# Designing a minibinder for a Prochlorococcus thioredoxin domain

The target is thioredoxin domain 2 from Prochlorococcus: MKRLLITLLAFLTFPNVYSSHLNNQRKFIVTSESTKESIELAKYLKNNGVVKYSAYWCPNCLNQSELFGKQAYSELNVVECARDSLDSQTQLCIDKKIKGFPTWEINGRLILGVLSLKELSKLTGFKN

The starting binder has 64 residues: MIKFKFISEIDIDDFKELIKDMEDFEDILYQLENSPFFMYMDEDGDMYLLYRKNNKIKIYKILE

The site includes the target's W57–N60 stretch, its C81–D84 loop, a patch formed by C93, I94 and I98–F101, and L112 on a strand. All structures, and all verdicts on binding, are computed rather than measured. Each trial alters the working design, which is replaced only when a variant is predicted to bind better.

## Around target W57 and L112

Binder I2, in a loop, rests on target W57, and F38, on strand 2, meets target G100 and L112. Which binds more tightly, the starting design or a variant with I2->P and F38->A? The variant, by prediction, and it becomes the working design. P2 reaches target Y56 as well as W57, A38 loses contact, and the pose shifts at the cost of some polar bonds. Proline may suit the aromatic rings, but neither substitution is isolated.

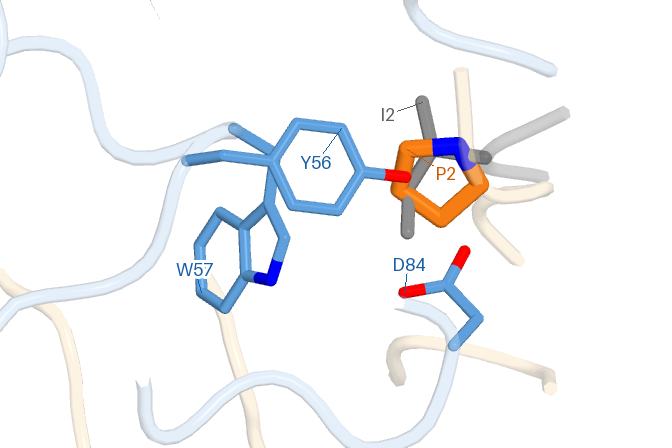
I2->P beside target Y56 and W57, with the old binder overlaid on the new pose, the old side chain gray, the new orange and target residues blue. Dashes in these pictures mark polar contacts in a single prediction; only those that persist from model to model count as bonds in the text.

Binder Q31, on helix 2, touches target L112, while Y51 has no steady contact. Would binding stay the same with Q31->W and Y51->M? No, it is predicted to decrease. W31 spreads over target N60, L112 and G113, and M51 stays clear. The pose shifts, perhaps to accommodate tryptophan's bulk.

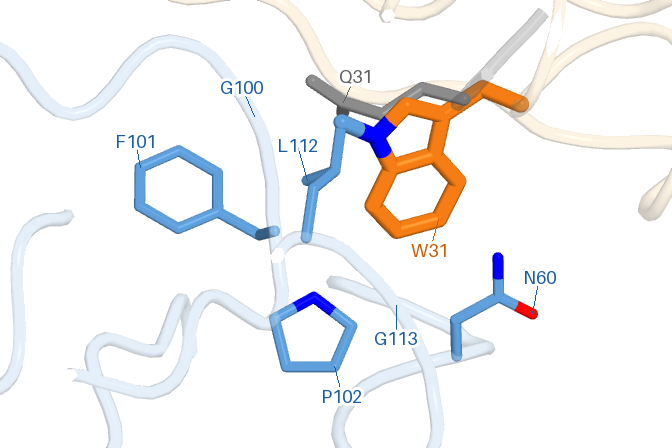
Q31->W near target N60, L112 and G113.

Binder P2 lies against target Y56 and W57, F4 against target F14 and W57, and F37 against target P59, with a backbone hydrogen bond to N60. Are P2->I, F4->K and F37->E worth keeping? No, predicted binding falls sharply, and no reliable pose emerges. Isoleucine at 2 was tolerated originally, so the likelier cause is putting charges where aromatic rings covered nonpolar surface.

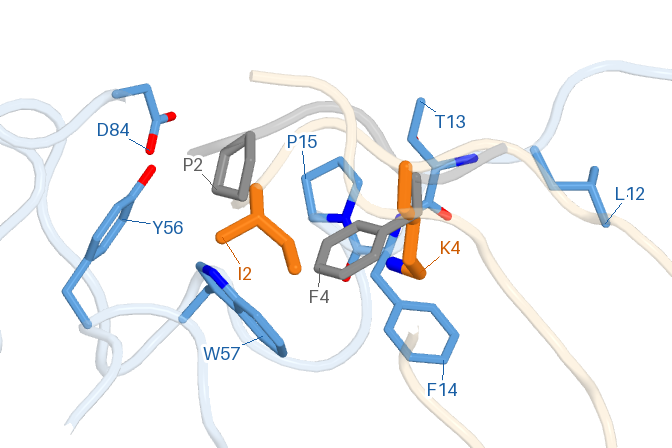
P2->I and F4->K near target F14, Y56 and W57, with the variant overlaid on the earlier pose.

## The rim and the central strand

Binder L18 has no steady contact, D27 touches target L112, and E64 grazes target D84. What is the effect of L18->P, D27->W and E64->Y? About neutral in the model, so they are not kept. W27 meets target K99 and L112, Y64 covers target A82–D84, and P18 stays clear. Extra contact at the rim brings no apparent net gain.

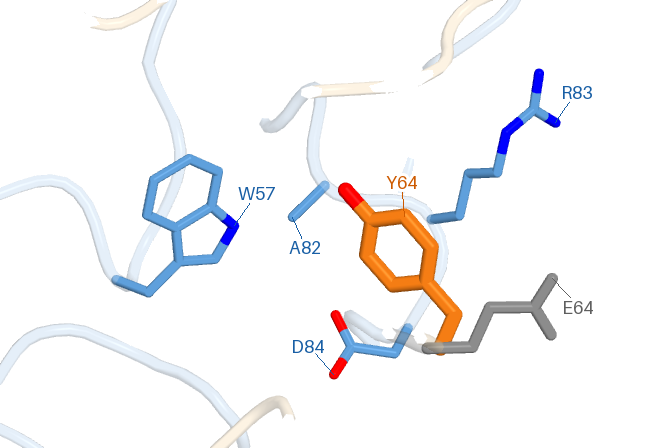
E64->Y beside target A82, R83 and D84.

On strand 2, binder F37 covers target P59, while M41 nestles among target C93, I94, I98 and F101 and bonds backbone to backbone with K99. Do F37->L and M41->I weaken the hold? Yes, greatly, according to the prediction, which finds no dependable pose. Branched isoleucine may fit poorly where flexible methionine reaches, though the lost ring could also matter.

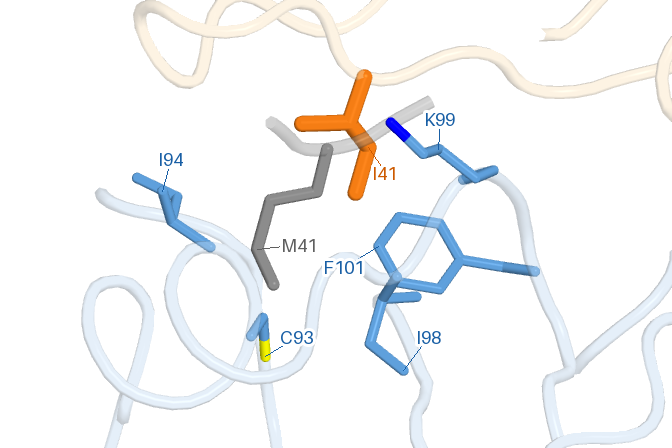
M41->I among target C93, I94, I98 and F101.

Binder E9 has no steady contact, and M41 fills that same pocket. True or false: E9->Y and M41->L favor binding? False; they are predicted to disfavor it. Y9 stays clear, and L41 keeps the backbone bond but loses target I94, suggesting that leucine lacks the reach.

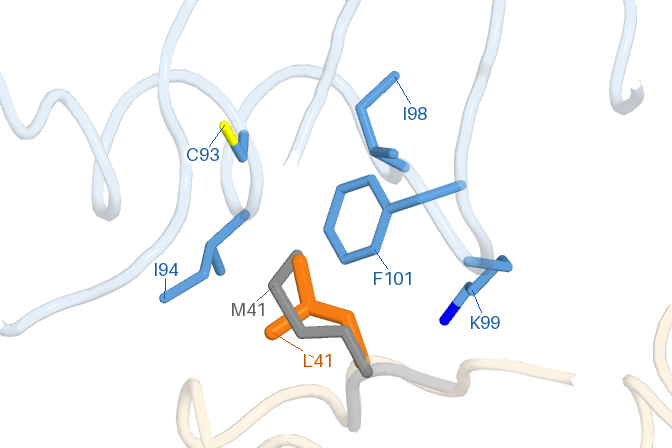
M41->L among target C93, I94, I98 and F101.

Binder F4 lies on target F14 and W57, and F37 on target P59. Which binds more tightly, the working design or its F4->S, F37->I variant? The working design, by prediction. I37 keeps the same partners, but S4 makes no steady contact. Uncovering part of target W57 is a plausible cost.

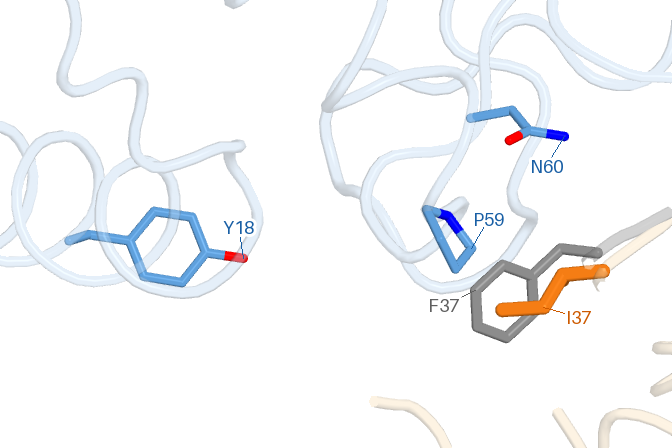
F37->I near target P59 and N60.

## Flanking loops and strands

Binder G45, on strand 3, skims target R83 and I94, while Y60 has no steady contact. Would G45->L and Y60->E leave binding unchanged? No, a large decrease is predicted, with no trustworthy pose. There may be no room for a side chain at 45, or losing the tyrosine may unsettle the binder's fold.

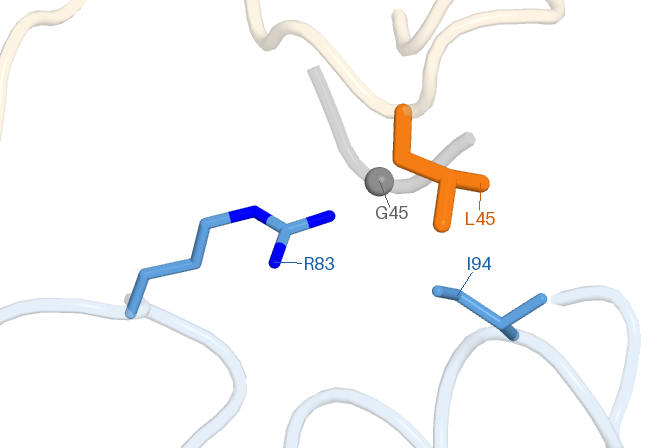
G45->L near target R83 and I94, with the variant overlaid on the earlier pose.

Binder S8 has no steady contact, and S35, in a loop, hydrogen-bonds to target N60. Are S8->K and S35->F worth adopting? No, modelled binding declines. K8 stays clear, F35 leans on target N60 and V114, and the pose shifts. The ring probably cannot make up for serine's hydrogen bond.

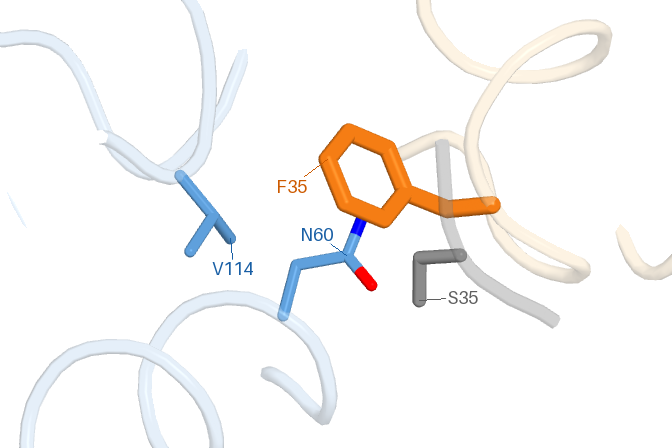
S35->F beside target N60 and V114.

Binder Y40 brushes target K99, and E64 brushes target D84. How do Y40->L and E64->Q affect binding? Favorably, the model says, and both join the working design. L40 makes only glancing contact, but Q64 rests on target R83 and hydrogen-bonds to its backbone. Binder Q31 gains a bond to target N60, and M39 regains its backbone bond with target F101. Removing a negative charge near target D84 may help.

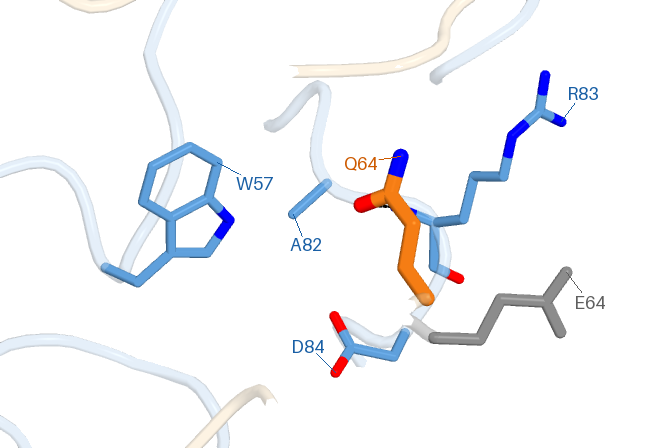
E64->Q beside target R83 and D84.

## From target K99 across to W57

Binder D24 touches target K99, Q31 meets target N60 and L112, and M39 lies on target W57–P59 and F101. Do D24->E, Q31->V and M39->I loosen the hold? No, it is predicted to grow firmer, and all three are kept. E24 and I39 retain their partners, while V31 keeps only target L112. The contacts do not explain the gain, though isoleucine's preference for strands could contribute.

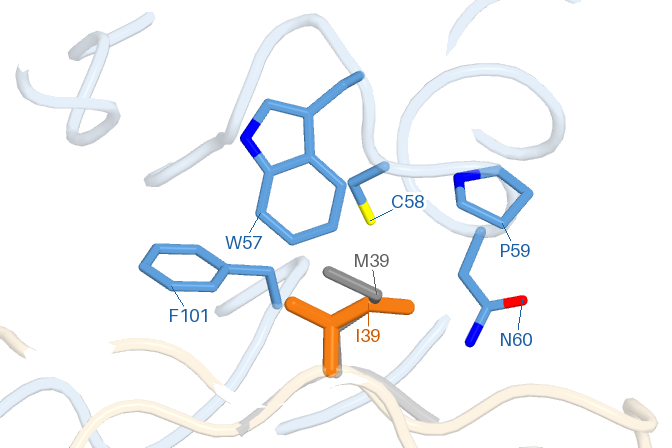
M39->I against target W57, C58, P59 and F101.

Binder P2 sits on target W57, and the backbone of D44 bonds to target R83. True or false: P2->K and D44->E favor binding? False; predicted binding drops. Both contacts persist and K2 adds a salt bridge to target D84, but the pose shifts. An exposed charge pair may be worth less than proline's fit.

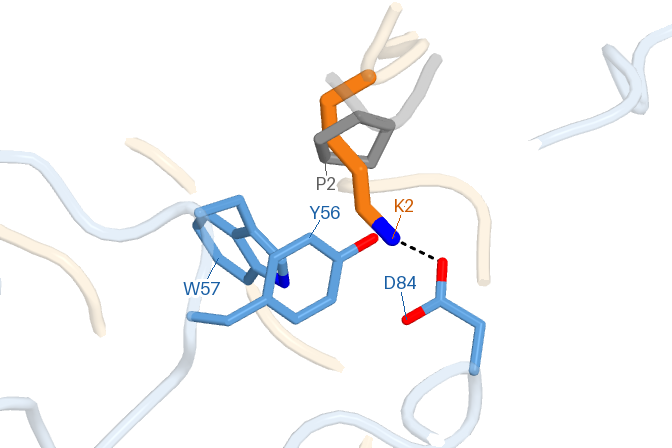
P2->K near target W57 and D84, with the old binder overlaid on the new pose.

Binder S35 hydrogen-bonds to target N60, and M47, on strand 3, touches target W57, C81 and F101. Which binds more tightly, the working design or its S35->A, M47->L variant? The working design, by a wide predicted margin. A35 loses the hydrogen bond, and L47 trades target C81 for A82. Either the missing hydroxyl or the altered packing could be responsible.

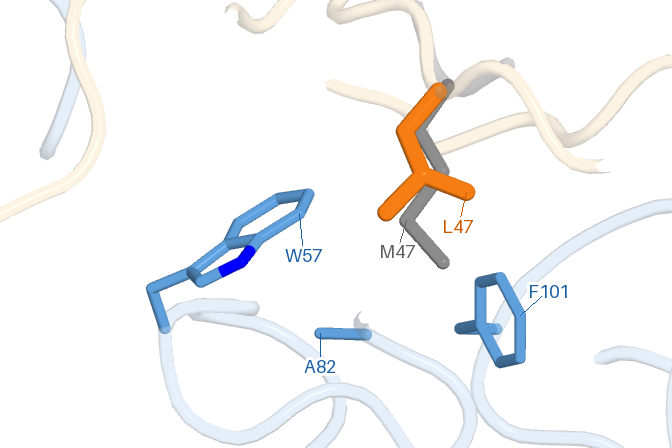
M47->L among target W57, A82 and F101, with the old binder overlaid on the new pose.

## Along strand 2 and its neighbors

Binder D14, on helix 1, has no steady contact, and A38 only grazes target N60. Would binding stay the same with D14->E and A38->L? No, it is predicted to increase, and both are carried forward. Neither residue gains contact, though binder D27 now hydrogen-bonds to the backbone of target L112. The benefit may be indirect, through a steadier binder fold.

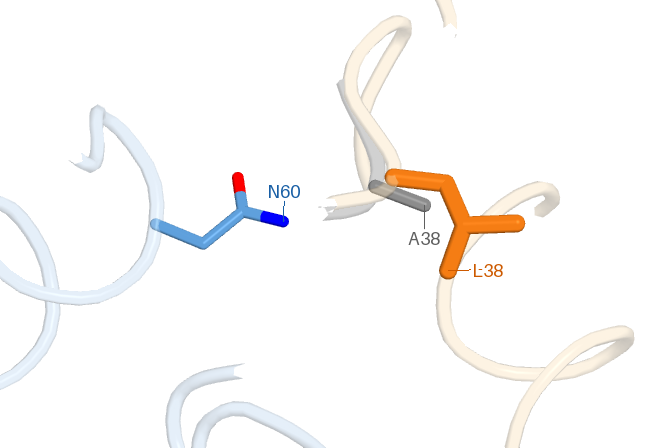
A38->L near target N60, with the old binder overlaid on the new pose.

Binder F37 covers target P59, and L40 skims target K99 and G100. Are F37->L and L40->I worth keeping? No, computed binding declines. Both keep their partners, but the pose shifts, pulling binder M1 and F4 off target W57 and P2 off target Y56. The ring at 37 may help set the binder's angle.

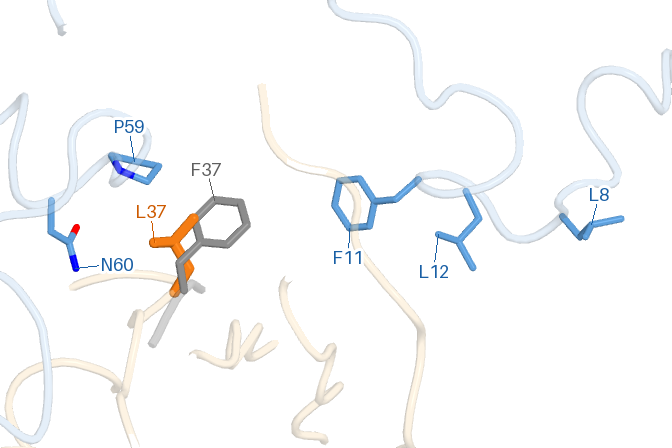
F37->L beside target P59 and N60.

Binder M41 occupies the pocket by target I94, and the backbone of G45 bonds to target R83. What is the effect of M41->N and G45->I? Strongly unfavorable in the prediction, with no credible pose. A polar group in a greasy pocket and crowding at the glycine are both plausible causes.

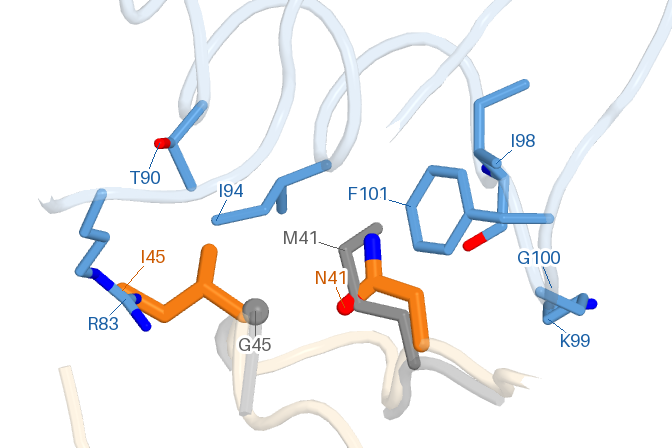
M41->N and G45->I near target R83, I94 and F101, with the variant overlaid on the earlier pose.

Binder E24 forms a salt bridge with target K99, and I39 spans target W57–N60 and F101. Do E24->S and I39->L weaken the hold? Yes, the modelled hold is reduced. S24 loses contact, and L39 no longer reaches target P59 or N60. The lost charge pair and the changed shape may both count.

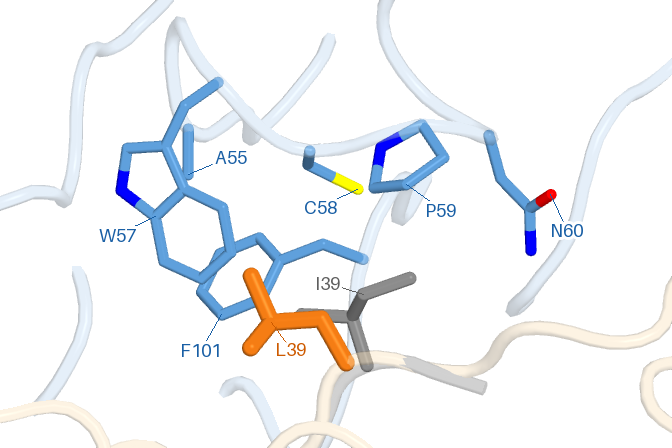
I39->L near target W57, P59, N60 and F101.

## The whole interface

The best design carries I2->P, D14->E, D24->E, Q31->V, F38->L, M39->I, Y40->L and E64->Q. It is predicted to bind far better than the start, with a confidently modelled interface: MPKFKFISEIDIDEFKELIKDMEEFEDILYVLENSPFLILMDEDGDMYLLYRKNNKIKIYKILQ

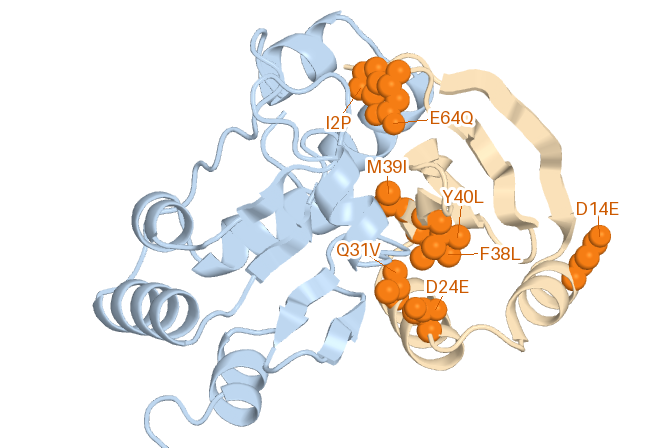
The final complex, with the target pale blue, the binder pale orange and side chains changed from the start as orange spheres.

What does this target want? Every trial combines substitutions, so single positions are judged by inference. The predictions favor a hydrophobic strand whose backbone bonds to target N60, F101 and K99. It carries phenylalanine at binder 37 over target P59, isoleucine at 39 by target W57 and F101, and methionine at 41 reaching target I94. Binder P2, F4, M47 and I62 complete the nonpolar cover of target W57.

Around that core they favor serine at binder 35 for target N60, an acid at 24 for target K99, and glycine at 45 and neutral glutamine at 64 beside target R83. They disfavor charges at binder 2, 4 and 37, branched or polar replacements for the methionines at 41 and 47, and bulk at 31, 35 and 45.